Q: The target is a manganese transport regulator, with this sequence: MNPDSEFRTFRGYQLKNQREGKLTAALEDYLEMVYRLCLEDNYARVGKLSELLHVKPSSTSKMIFRLVDLGYLEYDRNDSILLTDKGKKMGAYLLDRHDTLERFLTMIGNTSPLEEAELVEHSLSTSTVLEIKGLMEFFMENPGIEKQYKAFKEQRQGAIGSNKHI

The starting binder is a nanobody (VHH), with this sequence: EVQLLESGGGEVQPGGSLRLSCAASGFTFKNYAMSWYRQAPGKQREWVSTIIDGGSTYYAESVKGRFTISRDNAKNTLYLQMSSLRAEDTAVYYCAAAEDWPLRSEDPKYWGQGTLVTVKP

Predicted structure:
């Protein structure tokens, strides 16, 4: 029997990803928050992260240690949390992913684009995010197309209502 | 053989501009995420900017708004337009290529030899 076939469940895939050093959804959230704080202050601290994430400092410290172990973060002499180059690159991607998905959900008419983006963003592959970004860039470069799309959506709603008298 | 050959470095006054180029050969350029890194004297090499396969761009905060990365896939060439240069931008600038940015292979697969940019005080 192939040992890899033993991990055919969603939980099995999560355990495999942890062994391969991939970020979990929780670790992505921590890294993104560190990235945002570092944009403002050039560093982050466990206390501020714990406050913003509404978690205990001990939980934050464990997650930061894991991100340090994975090479995304480091501590300076004063126990400030700094981004490595790996952390800066991943953080820039994670922030862009969030913004891209939020803008996409807004364009298609989602009423809670921030909340839904946060719920789903961790499940999207990098290639999917990049294709959505390409689609959004296409609309930005072709403003008449977005207008046509919105008109099409309104026609669909009107056609559904009109079909009710038939 | 893979080659990444940087050019366009030189001396410039603060507030000035330079354009760096990186000619690539030996791999399918359009399929790679292309990056600039820099190393100031006595410091560790640091990430500056990345442009990916689809054209999206990412910047280190220290250069955002001042530097523009671009690529020409037909010419297999990566560019970095630098403006509003400061003394702290003095460094050797390296061109780099990676296949699967930003994930586990975030360390570049290929590196250039570097081109020196000096911003006089």
């Amino acid at each position: 029997m192939n040992p890899d076939s033993e991990f055919r469940t969603f939980r099995g895939y999560q355990l495999k990803n942890q062994r391969e050093g991939k970020l979990t959804a929780a670790l992505e959230d921590y890294l993104e928050m560190v990235y945002r704080l570092c944009l403002e202050d050039n560093y982050a601290r466990v206390g501020k992260l714990s406050e913003l994430l509404h978690v205990k400092p001990s939980s934050t410290s464990k997650m930061i240690f894991r991100l340090v172990d994975l090479g995304y973060l480091e501590y300076d002499r004063n126990d400030s949390i700094l981004l490595t180059d790996k952390g800066k690159k991943m953080g820039a991607y994670l922030l862009d992913r969030h913004d891209t998905l939020e803008r996409f959900l807004t364009m298609i008419g989602n009423t809670s684009p921030l909340e839904e983006a946060e719920l789903v963003e961790h499940s999207l592959s990098t290639s999917t995010v990049l294709e959505i970004k390409g689609l959004m860039e296409f609309f930005m470069e072709n403003p008449g197309i977005e207008k046509q799309y919105k008109a099409f959506k309104e026609q669909r709603q009107g056609a559904i209502g009109s079909n009710k008298h038939i | 053989e893979v080659q990444l050959l940087e050019s366009g470095g030189g001396e410039v006054q603060p507030g000035g501009s330079l354009r760096l180029s990186c000619a690539a050969s030996g791999f399918t350029f359009k399929n790679y995420a292309m990056s600039w890194y820099r190393q100031a004297p006595g410091k560790q090499r640091e990430w500056v900017s990345t442009i990916i396969d689809g054209g999206s761009t990412y910047y280190a905060e220290s250069v955002k708004g001042r530097f523009t990365i671009s690529r020409d896939n037909a010419k297999n060439t990566l560019y970095l337009q630098m403006s509003s240069l400061r003394a702290e931008d003095t460094a050797v600038y390296y061109c780099a290529a990676a296949e699967d940015w930003p994930l586990r292979s975030e360390d570049p697969k290929y590196w250039g030899q570097g081109t020196l940019v000096t911003v006089k005080p």

Where do the two meet?

A: All structures and binding effects here are computational predictions, not experimental measurements. Residues are numbered sequentially along each chain, not by an antibody scheme.

The site is mostly helical. In the binder's framework, Tyr37 hydrogen-bonds to target Lys89, Trp47 lies against Asp85, Lys88 and Lys89, and Glu61 meets Leu39. In CDR2, Ile52 rests on target Leu130, Ser56 on Lys133, and Tyr58 on Ala92 and Asp96. In CDR3, Trp101 and Pro102 together cover target Lys89, Met90 and Tyr93, while Arg104 reaches Lys22 and Glu106 contacts Lys86 and Lys89.

Q: What does P102T do in the binder's CDR3?

A: The predicted effect is negative. Pro102 sits against target Met90 and Tyr93, whereas the threonine variant has no reliable bound structure. Proline offers a nonpolar ring and restrains the backbone, and either property may matter. The starting sequence remains the working design.

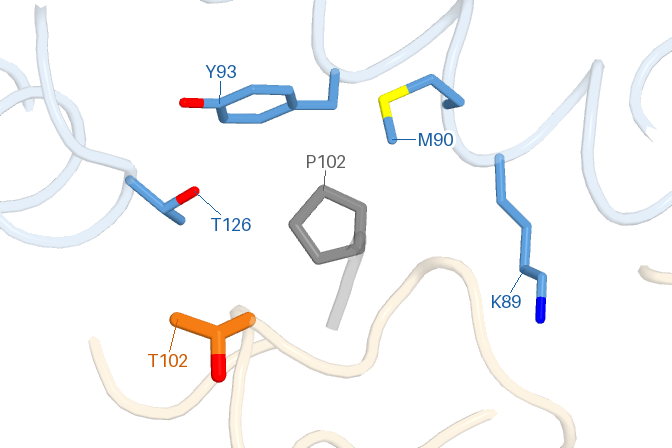
P102T laid onto the earlier pose, with the old side chain gray, the new one orange, and target Lys89, Met90, Tyr93 and Thr126 blue. Dashes in these pictures mark polar contacts in a single prediction; the text follows the consensus of the predictions, so the two can differ.

Q: And a different ring there, with P102H?

A: This variant is expected to be a weaker binder and is set aside. It cannot be placed confidently on the target either. Histidine is larger and more polar, and probably cannot reproduce proline's fit against target Met90 and Tyr93.

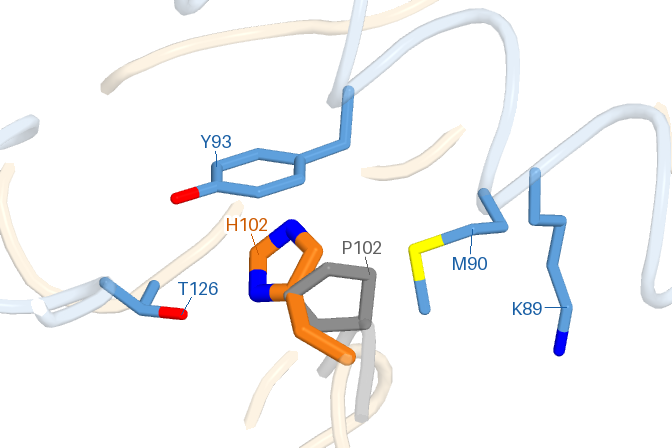
P102H beside target Lys89, Met90, Tyr93 and Thr126.

Q: How does Y58T fare in CDR2?

A: It is far less likely to bind, by the model, so Tyr58 stays. The tyrosine lies across target Ala92 and Asp96 and hydrogen-bonds to the latter. With threonine the binding geometry is uncertain; despite its hydroxyl, it presumably lacks the reach and broad surface of the ring.

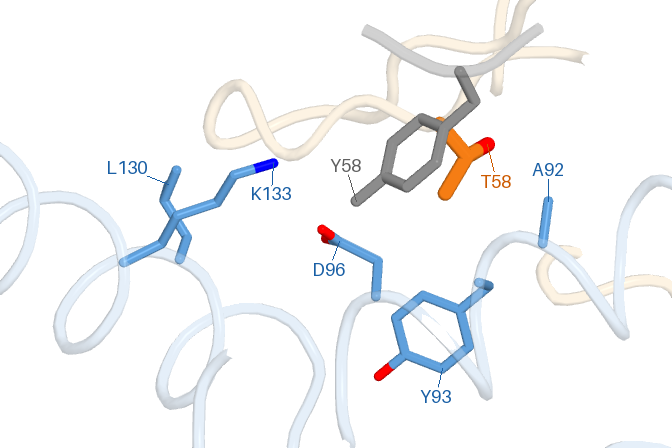
Y58T with target Ala92, Tyr93, Asp96, Leu130 and Lys133.

Q: What about I52A in the same loop?

A: The predicted effect is neutral, and Ile52 is retained. Isoleucine makes a hydrophobic contact with target Leu130, which alanine only grazes. That contact seems to contribute little.

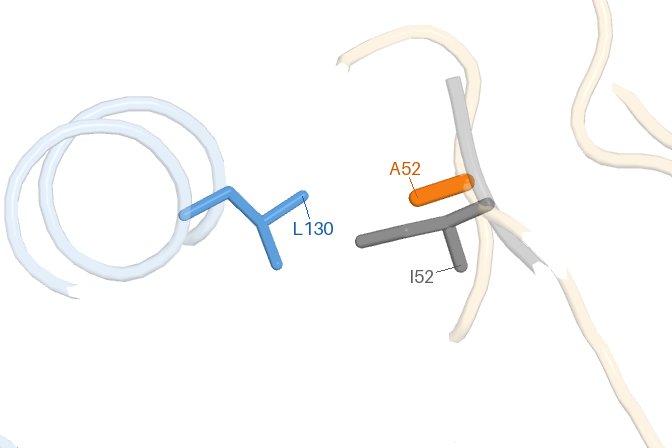
I52A next to target Leu130.

Q: What happens with S56G, also in CDR2?

A: The variant is expected to be a stronger binder and becomes the working design. Ser56 rests against target Lys133, while Gly56 just brushes Leu130. These contacts do not explain the gain, though glycine may relieve crowding or permit a more favorable turn in the loop.

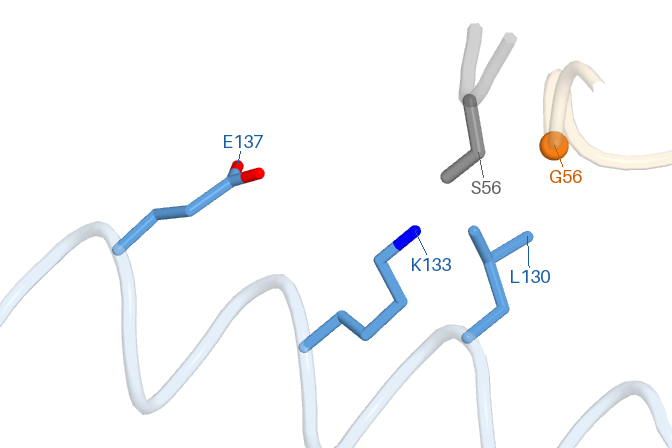
S56G with target Leu130, Lys133 and Glu137.

Q: With Gly56 in place, what does N31D do in CDR1?

A: Predicted binding is essentially unchanged, so the substitution is not kept. Neither asparagine nor aspartate holds a consistent contact with the target, which may be why the added negative charge makes little difference.

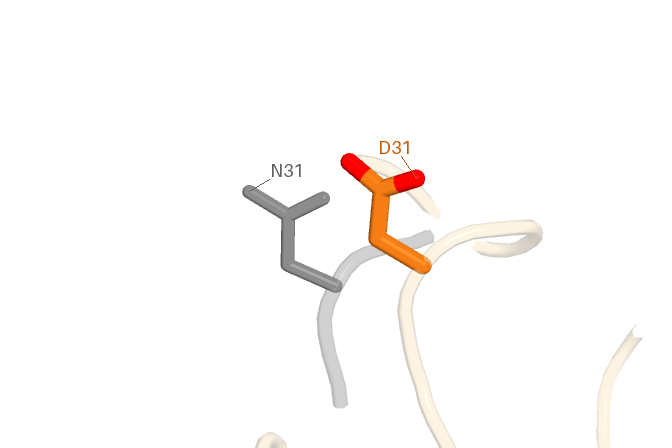
N31D, with no target residue near enough to draw.

Q: And R104P in CDR3?

A: By the model, it is about as likely to bind as the working design, which keeps Arg104. The arginine here only skims target Tyr72 and Lys86, and proline has no stable partner. Elsewhere, binder Thr57 gains a backbone hydrogen bond to target Lys133, and binder Pro102 and Ser105 pick up target Thr126 and Lys86, respectively. Binder Trp47 loses its packing against target Asp85. The shifts bring no apparent net benefit.

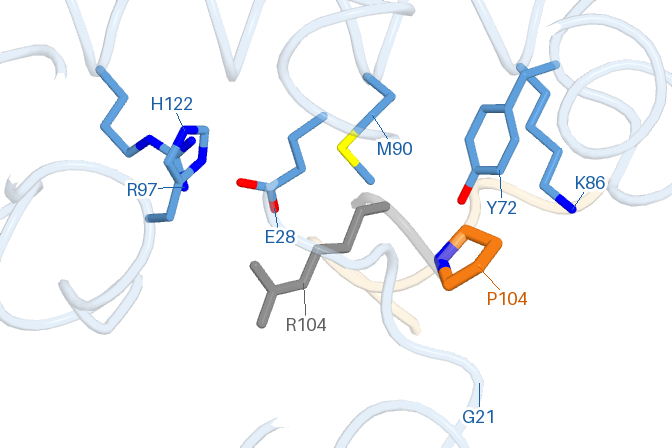
R104P amid target residues including Gly21, Tyr72, Lys86 and Met90.

Q: Back in CDR2, how does G56K do?

A: The predicted effect is strongly negative, and Gly56 stays. Glycine makes only faint contact with target Leu130, and with lysine no dependable complex emerges. A long, positive side chain may crowd this spot or be repelled by target Lys133 nearby.

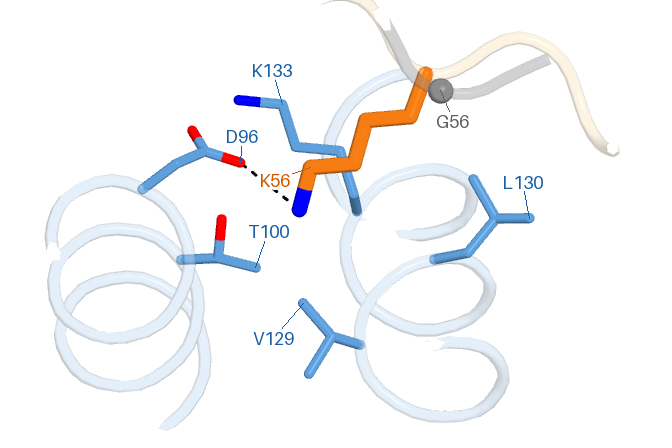
G56K with target Asp96, Thr100, Val129, Leu130 and Lys133.

Q: What does R104L do in CDR3?

A: It is expected to bind about equally well and is not adopted. Arginine's marginal contacts with target Tyr72 and Lys86 disappear, and leucine finds no lasting replacement. The positive charge appears dispensable.

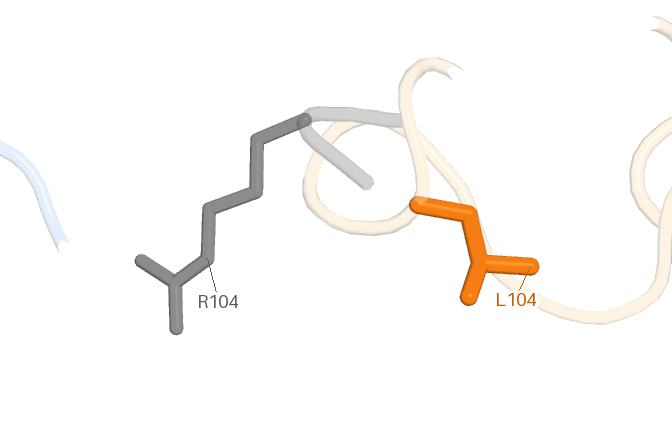
R104L, with the old binder laid onto the new pose and no target residue close enough to show.

Q: And R104H?

A: Again the predicted effect is neutral, leaving the working design as it is. Histidine trades the light contacts with target Tyr72 and Lys86 for an equally light one with Glu20, and binder Leu103 settles against target Lys22. This stretch of CDR3 seems able to rearrange at little cost.

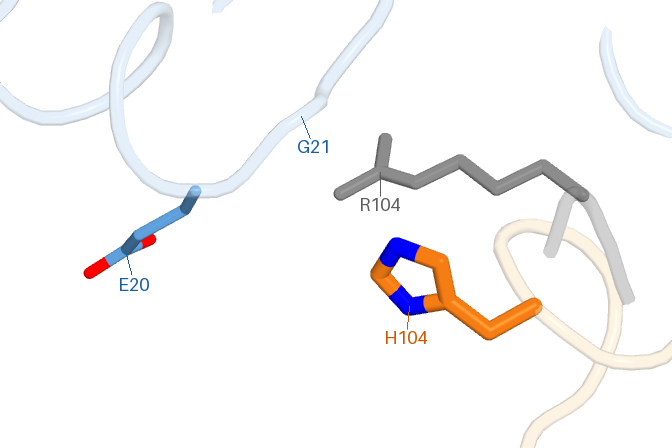
R104H near target Glu20 and Gly21, with the old binder laid onto the new pose.

Q: T50W puts a large aromatic ring in CDR2. What follows?

A: The variant is no more or less likely to bind, by the model, so Thr50 remains. Threonine hardly reaches target Lys89, whereas tryptophan lies against it. There is evidently room for the ring, but extra contact does not automatically improve a design.

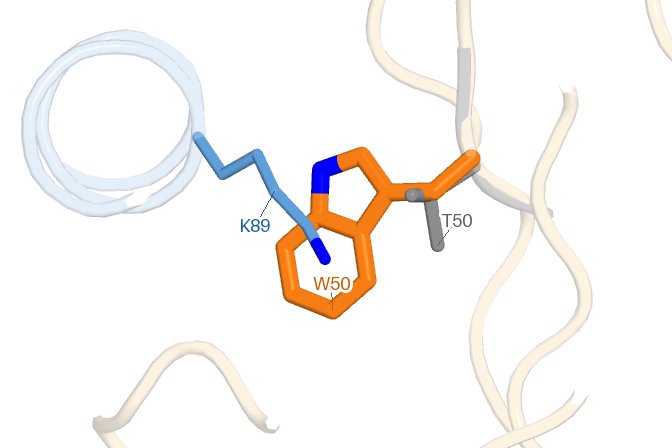
T50W beside target Lys89.

Q: What about an aromatic ring nearby, with I52F?

A: This is expected to be a much weaker binder and is dropped. In the working design, Ile52 lightly touches target Thr126; with phenylalanine, the model cannot settle on a bound arrangement. Since alanine is tolerated in the starting design, excess bulk or the wrong shape is a likelier cause than lost contact.

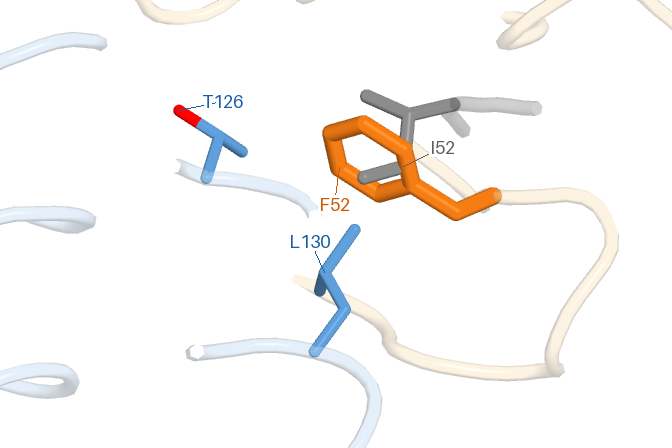
I52F with target Thr126 and Leu130.

Q: How does G56N compare with the working design?

A: Its predicted effect is strongly negative, so glycine is kept. Gly56 sits at the fringe of target Leu130, while the asparagine variant has no trustworthy placement. Asparagine is uncharged, so repulsion cannot account for every result here. Glycine outperforming serine, lysine and asparagine suggests tight space or a backbone shape that side chains disfavor.

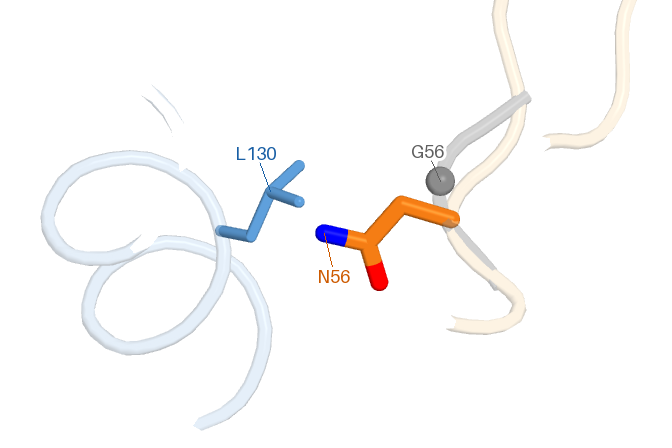
G56N next to target Leu130.

Q: E106L removes a negative charge from CDR3. What is the result?

A: Expected binding stays about the same, and Glu106 is retained. Glutamate and leucine both merely graze target Lys89, so the charge seems to do little in this version of the loop.

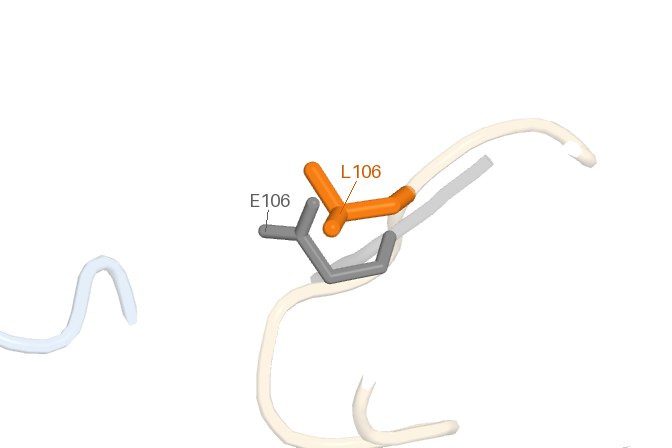
E106L, with no target residue within drawing range.

Q: What does T50P do in CDR2?

A: By the model, it is far less likely to bind and is discarded. Thr50 has only a glancing contact with target Lys89, yet proline leaves the complex poorly defined. Given that tryptophan is tolerated, the problem probably lies in the backbone, where proline restricts the geometry and removes a hydrogen-bond donor.

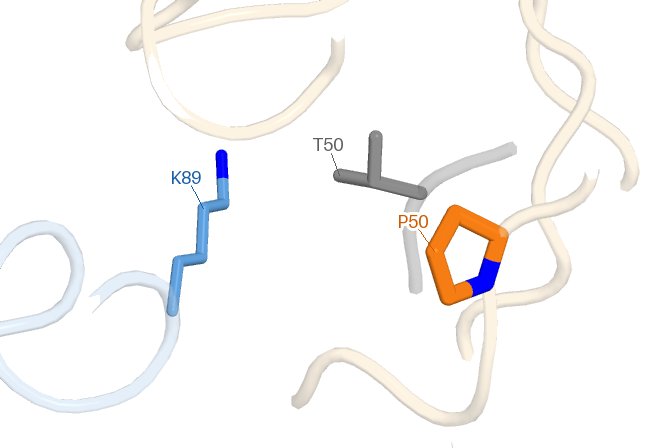
T50P beside target Lys89.

Q: And L103G in CDR3?

A: The predicted effect is positive, and Gly103 joins Gly56 in the working design. Leucine scarcely touches target Met90, and glycine makes similarly faint contacts with Met90 and Tyr72. Direct contact thus explains little; glycine may instead let neighboring loop residues sit more favorably.

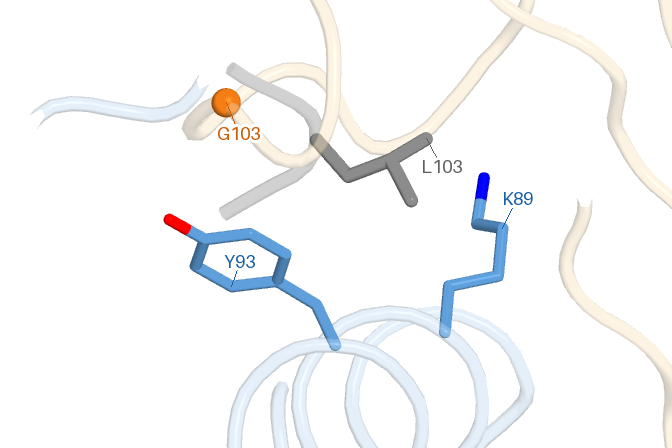
L103G with target Lys89 and Tyr93.

Q: On that background, what happens with Y58S in CDR2?

A: A much weaker binder is expected, so Tyr58 stays. Its ring now lies against target Tyr93 and Asp96, and the serine variant yields no convincing bound structure. As with threonine, a small hydroxyl-bearing side chain seems unable to replace the aromatic packing.

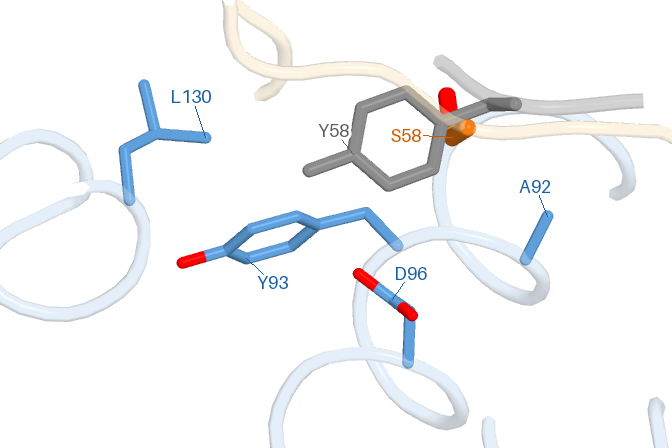
Y58S with target Ala92, Tyr93, Asp96 and Leu130.

Q: What does R104P do now that its neighbor is Gly103?

A: It is more likely to bind, by the model, and is carried forward. In this background, Arg104 contacts target Glu20 and Gly21, hydrogen-bonds to the Glu20 backbone, and uses its own backbone to hydrogen-bond to target Lys86. Proline gives these up and rests on target Lys22, while binder Thr50 and Glu106 gain packing against target Lys89 and Met90, respectively.

The same substitution is neutral beside Leu103, so its value depends on its neighbor. A flexible glycine followed by a rigid proline may favor a turn that suits this surface.

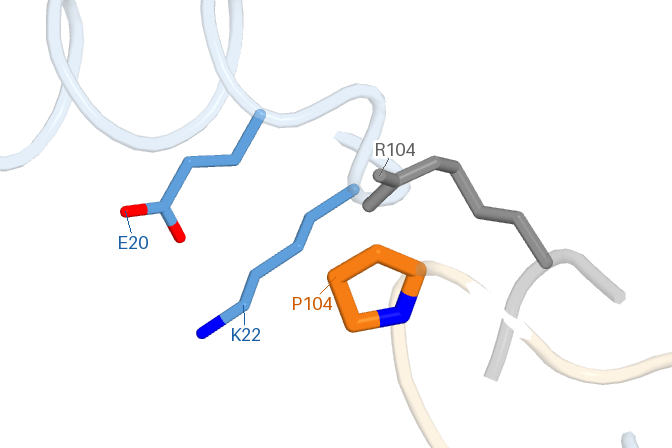
R104P near target Glu20 and Lys22, with the old binder laid onto the new pose.

Q: Which design comes out best overall?

A: The one combining S56G, L103G and R104P, which is expected to be a much stronger binder than the start and has a confidently predicted interface. Its sequence is: EVQLLESGGGEVQPGGSLRLSCAASGFTFKNYAMSWYRQAPGKQREWVSTIIDGGGTYYAESVKGRFTISRDNAKNTLYLQMSSLRAEDTAVYYCAAAEDWPGPSEDPKYWGQGTLVTVKP

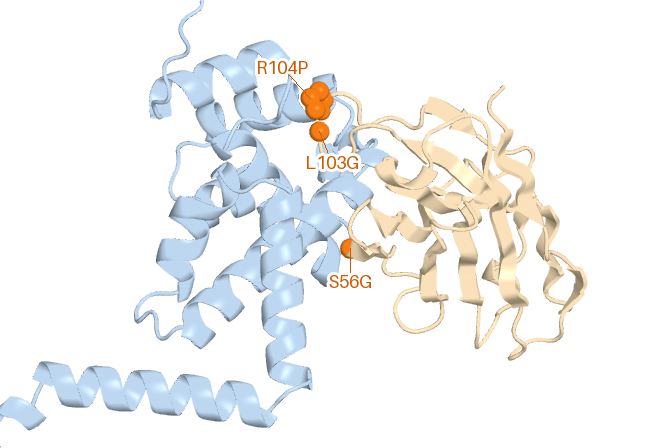
The whole final complex, with the target pale blue, the binder pale orange, and side chains that differ from the start as orange spheres.

Q: What does this target want from a binder?

A: The predictions favor rings laid against the helical surface around target Lys89, Met90, Tyr93 and Asp96. The clearest cases are an aromatic tyrosine at binder position 58 and a compact proline at 102. Binder Trp47 and Trp101 cover the same surface, and Tyr37 hydrogen-bonds to target Lys89, although no variant tests these three. In the best design, binder Glu106 forms a salt bridge with target Lys86 and a hydrogen bond to Tyr72, but leucine does equally well in an earlier background, so the need for that charge is unproven.

Around this core, the predictions favor changes that probably act through loop shape: glycine at binder positions 56 and 103, and proline at 104 once Gly103 is present. They are indifferent to aspartate at 31, tryptophan at 50 and alanine at 52. They argue against shrinking Tyr58, replacing Pro102 with a polar residue, adding a side chain at 56, or placing phenylalanine at 52 or proline at 50.